# Comparing minibinder variants against a Paenibacillus immunity protein 63 domain-containing protein

The target sequence, possibly one domain of this Paenibacillus protein: MKTQAQYIEQLHSLLQRTSLLKEEYIDYITNPFMSSFREDFAPFVELTATGYRLQMYERGQNVFTKMIYDEDAMLYWILAYTIELVTHIRLLRKYKVDNKTSFLTYDEQLVAEWQHDQTQIFDAIGGIYAQWWHEKGKRADIESI

The starting minibinder, 78 residues long: PKKLNEKIREVMKALKDFPETGDEAAVRKAYDELLDEFDAFRAAARASGSPEDLPAARFFRNSVRHLYFSVKEILASQ

The predicted pose of the binder on its target:
Amino acid sequence: MKTQAQYIEQLHSLLQRTSLLKEEYIDYITNPFMSSFREDFAPFVELTATGYRLQMYERGQNVFTKMIYDEDAMLYWILAYTIELVTHIRLLRKYKVDNKTSFLTYDEQLVAEWQHDQTQIFDAIGGIYAQWWHEKGKRADIESI
Amino acid sequence: PKKLNEKIREVMKALKDFPETGDEAAVRKAYDELLDEFDAFRAAARASGSPEDLPAARFFRNSVRHLYFSVKEILASQ
């Protein structure tokens, strides 16, 4: 089993293949491994003797706990979280939304644009992560949280 | 989804008005109504597994997340 620092380095090397910038994603691949960062709406990964415990809290409540035994599956969950939030922030910038005086209004074309950006990023990473993103079940696992 | 957009607008209005009104209860009420609508929408999306509704719920979750931090800041300052 690798160290937290080694997993963060591995996530960084994968994301370097993409159009995302380090300053956009570094906190999203680092913070899940830091036990002192128990922020709402963010995943936390605990390294256990047998694998990885992925958890998420919303408004102080645990809404998700998953035991993961496969390293690539754990990295896929962190990549999916990172890509989702960074591409959402890019939409905010593109449409000049500050979440104070304006917000992104839901519409199907906007969600399609957002999902297209996520798919392009996964495709640039390649390998098993792109493969899983194109599998209905593996993608739905991410999108159901 | 139109109803969720309306609830988000109501929270945004309450947050915009708060510096003038000091109306913490209005902010809390608007946010709680948004949460009720969001939780129901996400639960339905999860139950159906719809490839349209799951990403829609994820999209709305980001709005709920951003607003939560703004609302929490106001309510904590009391």

The site combines an aromatic and aliphatic patch, including target Phe103, Tyr106, Val111 and Trp114, with a more charged area where target Asp40, Glu58, Arg59 and Glu84 accompany Phe41. Binder helix 3 spans both. Helix 1 follows the target loop from Asn99 to Tyr106, while helix 2 faces target Glu58 and Arg59. All structures and binding outcomes here are computed rather than measured.

## 1. F59R/R61L

The starting design is the current lead. On its helix 3, Phe59 nestles among target His88, Leu104, Tyr106, Leu110, Val111 and Trp114. Binder Arg61 touches target Phe41, hydrogen-bonds to its backbone and pairs with Glu58.

When F59R/R61L is modeled, the complex is greatly destabilized. Binder Arg59 reaches only target Val111, and binder Leu61 meets target Phe41 and Ile145. The binder shifts, and helix 1 loses contacts with target Thr105 and Tyr106. This rearrangement may explain the drop, but neither mutation can be blamed alone. Both are discarded.

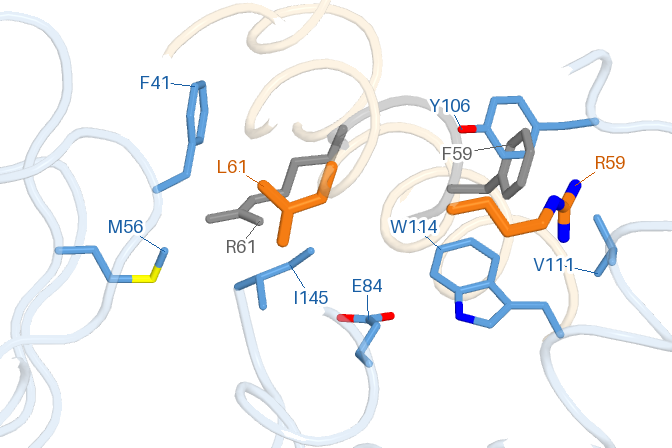
F59R/R61L near target Phe41, Val111 and Ile145, with old side chains gray, new ones orange and target residues blue. Each close-up shows one of several predicted models, with close polar atoms joined by dashes; the text counts only contacts that most of the models share.

## 2. K72E

Binder Lys72, on helix 3, has no consistent partner on the target.

The binder with K72E is predicted to match the current lead, which stays. The glutamate also finds no lasting contact, which probably explains why reversing the charge matters little.

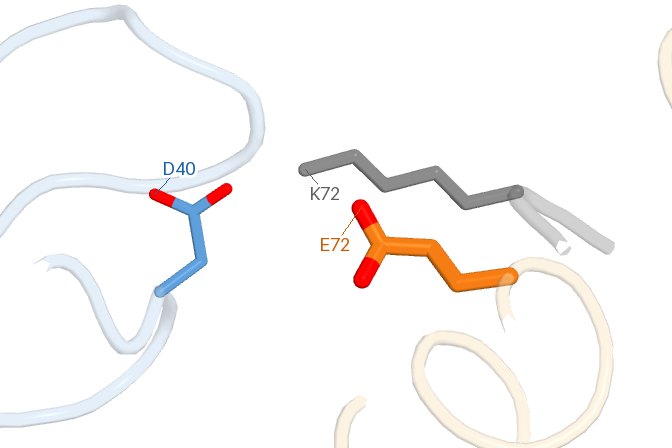
K72E shown with target Asp40.

## 3. R42K/F59Y

Binder Arg42, on helix 2, forms a salt bridge with target Glu58 close to the like-charged target Arg59. Binder Phe59 occupies the hydrophobic patch.

R42K/F59Y yields a much looser binder in the prediction and is dropped. The lysine keeps the salt bridge. The tyrosine hydrogen-bonds to the backbone of target Thr105 but loses target Leu104 and Leu110. Accommodating its hydroxyl may unseat the ring, although the two mutations are not tested separately.

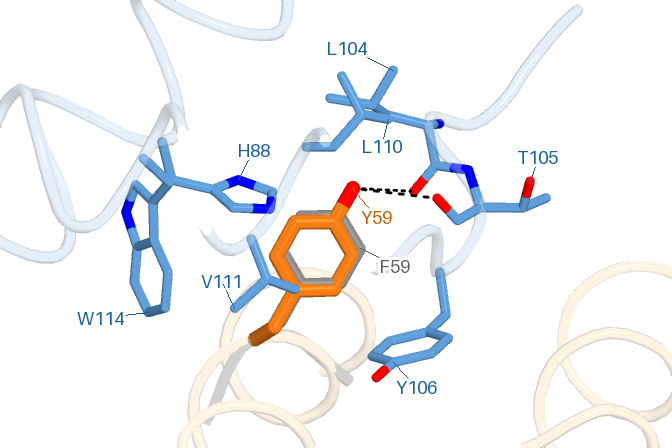
F59Y among target Leu104, Thr105, Tyr106, Leu110 and Trp114.

## 4. S70M

Binder Ser70, on helix 3, only grazes target Asn99.

The S70M variant shows essentially unchanged predicted binding. Methionine rests against target Lys100 and Phe103, yet the added contact brings no clear benefit, so serine stays.

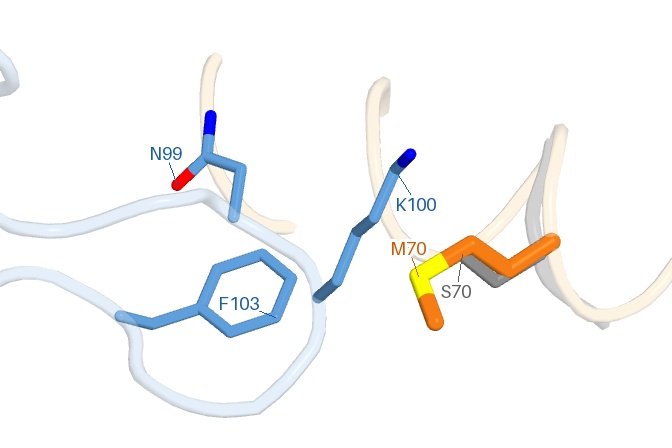
S70M beside target Asn99, Lys100 and Phe103.

## 5. L35Y

Binder Leu35, on helix 2, leans against target Arg59.

When L35Y is modeled, the complex is stabilized, and this design becomes the current lead. Tyrosine keeps that contact while also touching and hydrogen-bonding to target Glu58. Binder Tyr31 and Asp32 now engage target Arg59 too. A ring with a polar tip plausibly suits this spot because it can lie along long charged side chains and donate a hydrogen bond to a carboxylate.

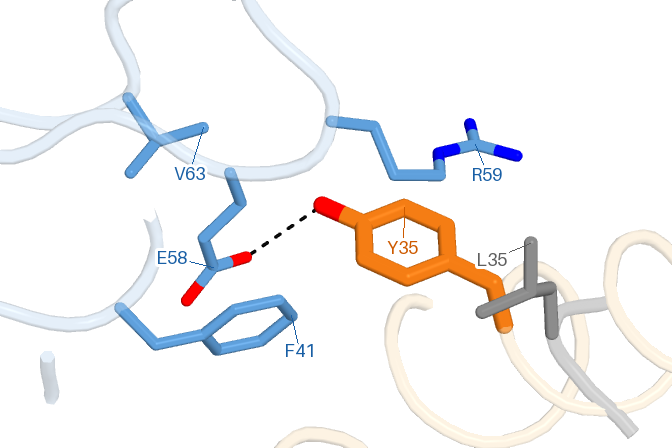
L35Y with target Phe41, Glu58 and Arg59.

## 6. P55A/F59D

On binder helix 3, Pro55 touches target Gln115, and Phe59 sits in the patch around target Tyr106 and Trp114.

The binder with P55A/F59D is predicted to match the current lead, and neither mutation is kept. Alanine has no stable contact, and aspartate retains only target Tyr106. The binder repositions, bringing its Lys16 against target Lys100 and its Asp36 into a salt bridge with target Arg59. These gains may compensate, but the contacts do not fully explain why losing the ring costs so little.

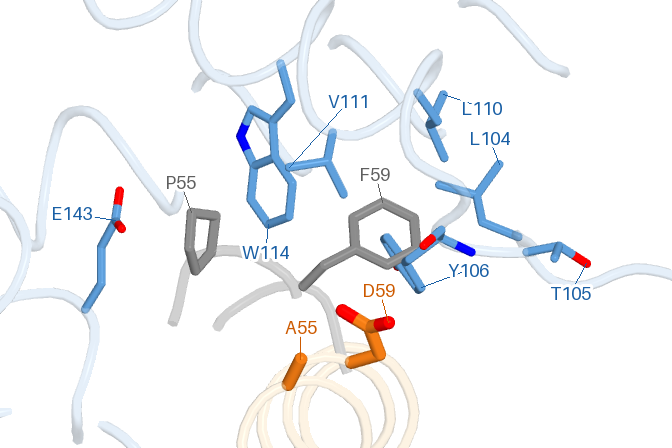
P55A/F59D near target Tyr106, Val111 and Trp114.

## 7. Y35E/F60L

Binder Tyr35 engages target Glu58 and Arg59, while Phe60, on binder helix 3, touches target Tyr106.

Y35E/F60L yields a binder computed to be equivalent to the current lead, which is retained. Glutamate forms a salt bridge with target Arg59, and leucine still reaches target Tyr106. The new charge pair may offset the lost hydrogen bond.

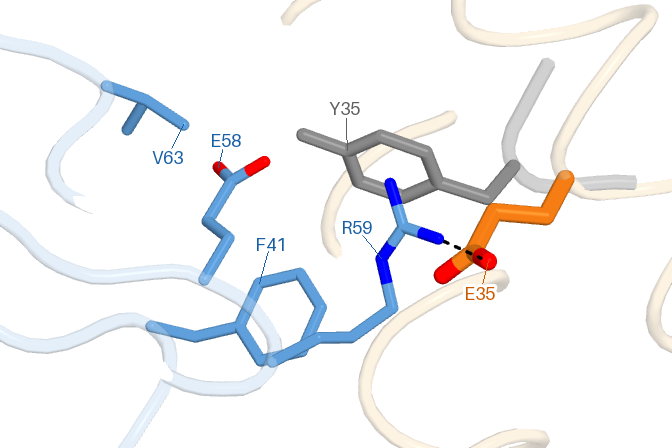
Y35E facing target Glu58 and Arg59.

## 8. N62E

Binder Asn62, midway along helix 3, lies against target His88.

The N62E variant shows about the same predicted binding and is set aside. Glutamate preserves that contact but puts a negative charge near target Glu84. Binder Arg58, which now lies against that same target residue, may soften the repulsion.

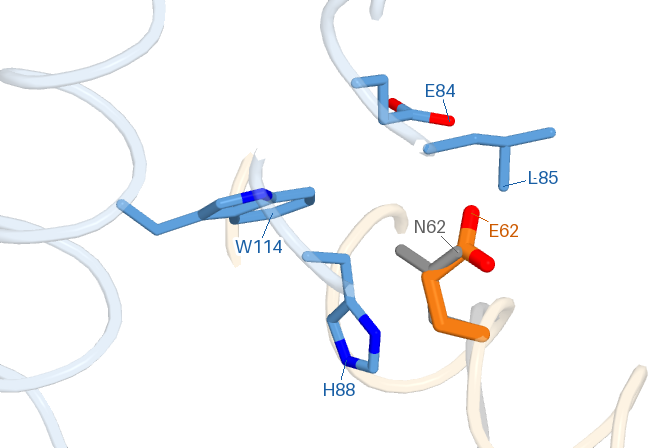
N62E next to target Glu84 and His88.

## 9. P55I/N62Q

Binder Pro55 and Asn62 contact target Gln115 and His88, respectively.

When P55I/N62Q is modeled, the complex is essentially unaffected, so the current lead stands. Both contacts survive, and glutamine adds a hydrogen bond to target Glu84. Losses elsewhere, including binder Arg58 leaving target Trp114, may cancel that gain.

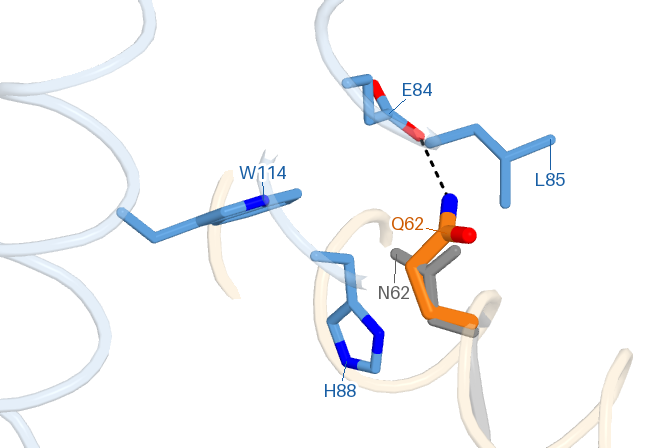
N62Q with target Glu84, His88 and Trp114.

## 10. R42E/R65M

Binder Arg42 pairs with target Glu58 and hydrogen-bonds to the backbone of target Ile145. Binder Arg65, on helix 3, pairs with target Glu39 and stretches across Phe41 and Leu85.

The binder with R42E/R65M is expected to match the current lead and is not carried forward. Glutamate disengages, while methionine retains target Phe41 and Leu85. The lost salt bridges seem to contribute little net benefit here.

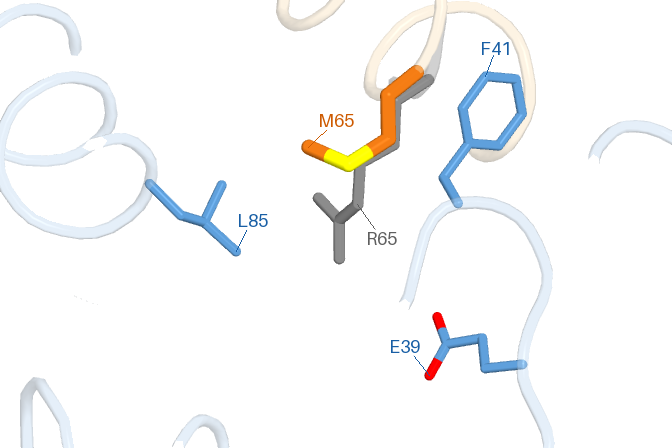
R65M alongside target Glu39, Phe41 and Leu85.

## 11. F69D

Binder Phe69, on helix 3, rests against target Glu39.

F69D yields a binder with about the same modeled affinity as the current lead, which stays. Aspartate makes no persistent contact, suggesting that the ring's contribution is peripheral.

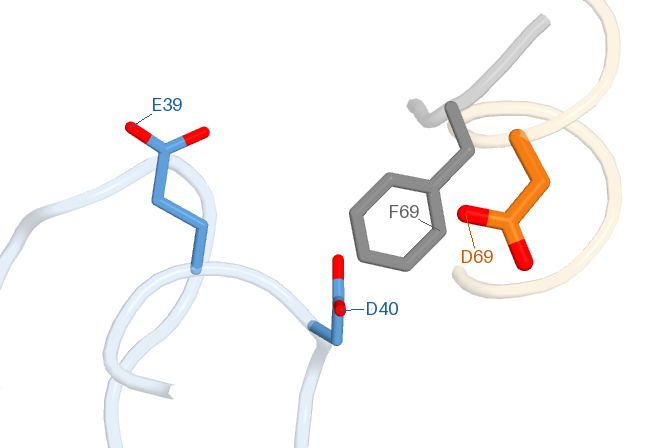
F69D near target Glu39 and Asp40.

## 12. R61M

Binder Arg61 touches target Phe41, hydrogen-bonds to its backbone and forms a salt bridge with target Glu58.

The R61M variant shows essentially unchanged computed binding and is not kept. Methionine only brushes target Phe41, Glu58 and Glu84. Binder Arg65 takes up a hydrogen bond to the target Phe41 backbone, so one arginine may be covering for the other.

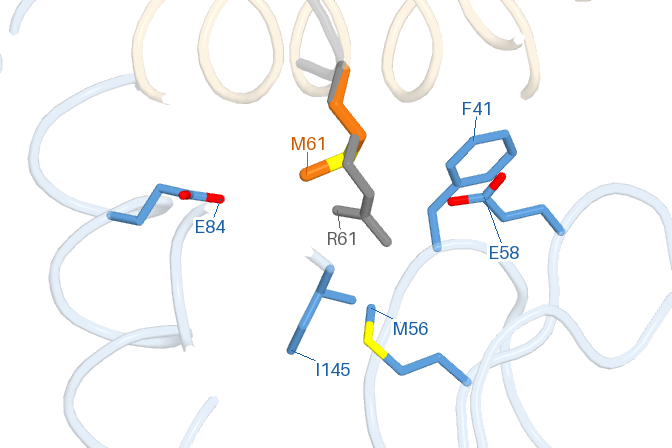
R61M among target Phe41, Glu58 and Glu84.

## 13. P55T/L67A

Binder Pro55 touches target Gln115, whereas Leu67, farther along binder helix 3, has no regular target contact.

When P55T/L67A is modeled, the complex is stabilized, and both mutations join L35Y in the current lead. Threonine adds a hydrogen bond to target Gln115, and alanine meets target Phe103. On binder helix 1, Ile8 gains target Thr105, and Leu15 gains target Thr101 and Phe103. The smaller side chain at binder position 67 may let this target loop settle closer, though neither mutation is isolated.

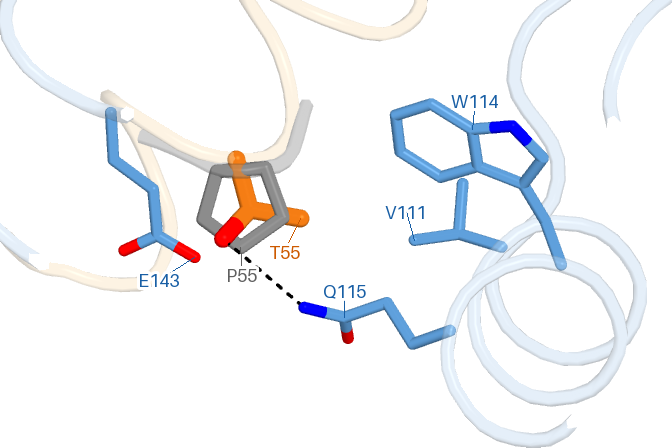
P55T beside target Trp114, Gln115 and Glu143.

## 14. T55A/R58A

Binder Thr55 hydrogen-bonds to target Gln115. A turn away, binder Arg58 pairs with target Glu84 and touches Glu143.

The binder with T55A/R58A is predicted to match the current lead, which is kept. Both alanines make only glancing contact. This suggests that neither the threonine hydrogen bond nor the arginine salt bridge is essential.

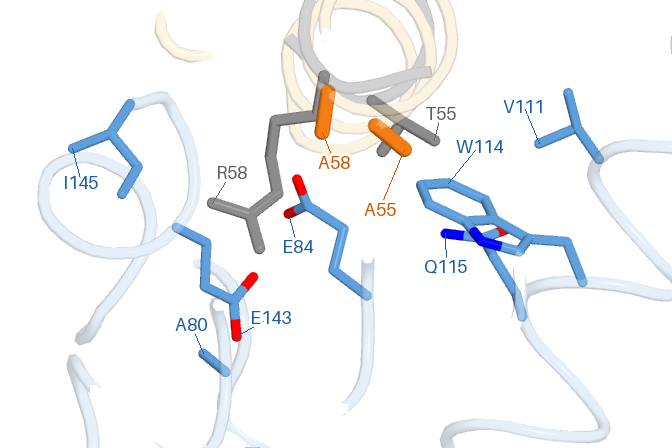
T55A/R58A with target Glu84, Trp114, Gln115 and Glu143.

## 15. T55N/R61H

Binder Thr55 engages target Gln115, and in the current lead binder Arg61 pairs with target Glu84.

T55N/R61H yields a binder of equivalent predicted affinity and is not adopted. Asparagine preserves the hydrogen bond to target Gln115. Histidine touches target Phe41 and Met56 and hydrogen-bonds to Glu58, apparently an even trade for the salt bridge.

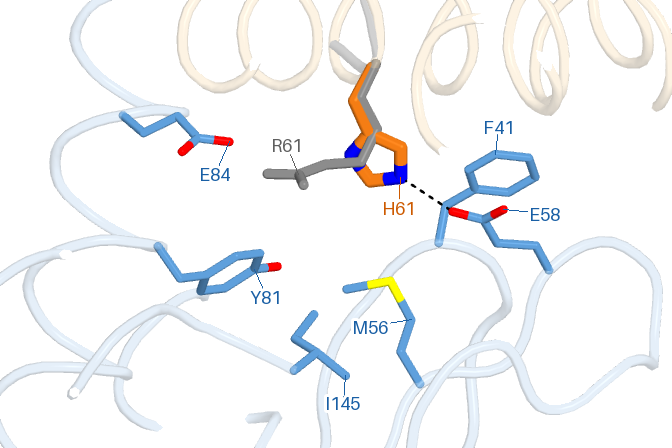
R61H near target Phe41, Met56, Glu58 and Glu84.

## 16. R61N/N62D

Binder Arg61 and Asn62 both engage target Glu84, through a salt bridge and a hydrogen bond, respectively. The asparagine also touches target Leu85 and His88.

The R61N/N62D variant shows about the same modeled binding, leaving the current lead in place. Binder Asn61 skims target Phe41 and Glu58, while binder Asp62 sits against target His88 and the like-charged Glu84. The contacts do not explain why this is tolerated.

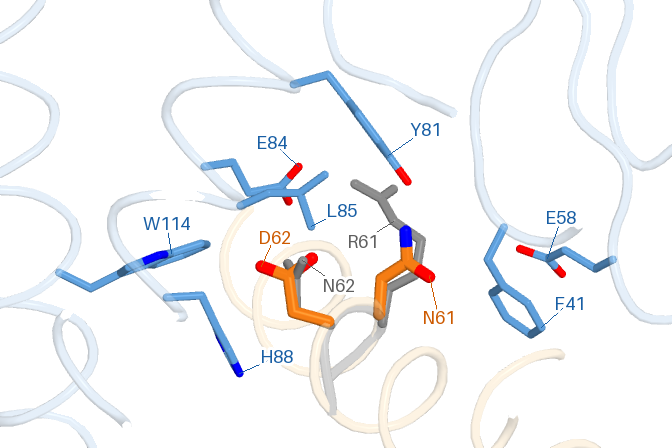
R61N/N62D among target Phe41, Glu58, Glu84 and His88.

## The best design and what the predictions favor

Design 13, carrying L35Y/P55T/L67A, is the best overall and is predicted to bind far better than the start.

Its sequence: PKKLNEKIREVMKALKDFPETGDEAAVRKAYDELYDEFDAFRAAARASGSPEDLTAARFFRNSVRHAYFSVKEILASQ

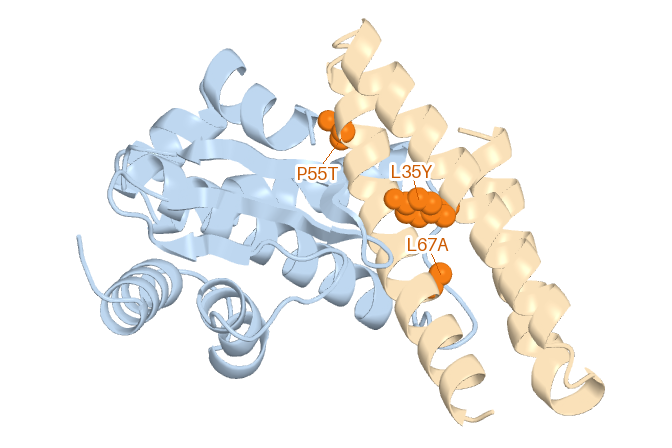
The final complex, with the target pale blue, the binder pale orange and side chains that differ from the start as orange spheres.

The predictions favor a binder that fits closely against the target's Phe103 loop while engaging its Glu58 and Arg59. At the loop, that means nonpolar side chains at binder positions 8, 12 and 15, and a small alanine at 67, introduced together with threonine at 55. At the charged pair, tyrosine at binder position 35 is preferred to leucine, and glutamate does about as well when accompanied by F60L.

Along helix 3, binder Phe59 covers the patch around target Tyr106 and Trp114, while binder Val64, Arg65 and Tyr68 surround target Phe41. Phenylalanine is the safer choice at position 59, though the tolerated P55A/F59D design indicates that it is not indispensable. The combinations to avoid are F59R/R61L and R42K/F59Y, both predicted to bind far worse in the starting background.

Binder positions 58, 62, 65, 69, 70 and 72 tolerate the replacements tried, and position 61 accepts methionine, histidine or asparagine in the designs tested. Gaining or losing a contact at these positions is a poor guide to predicted affinity.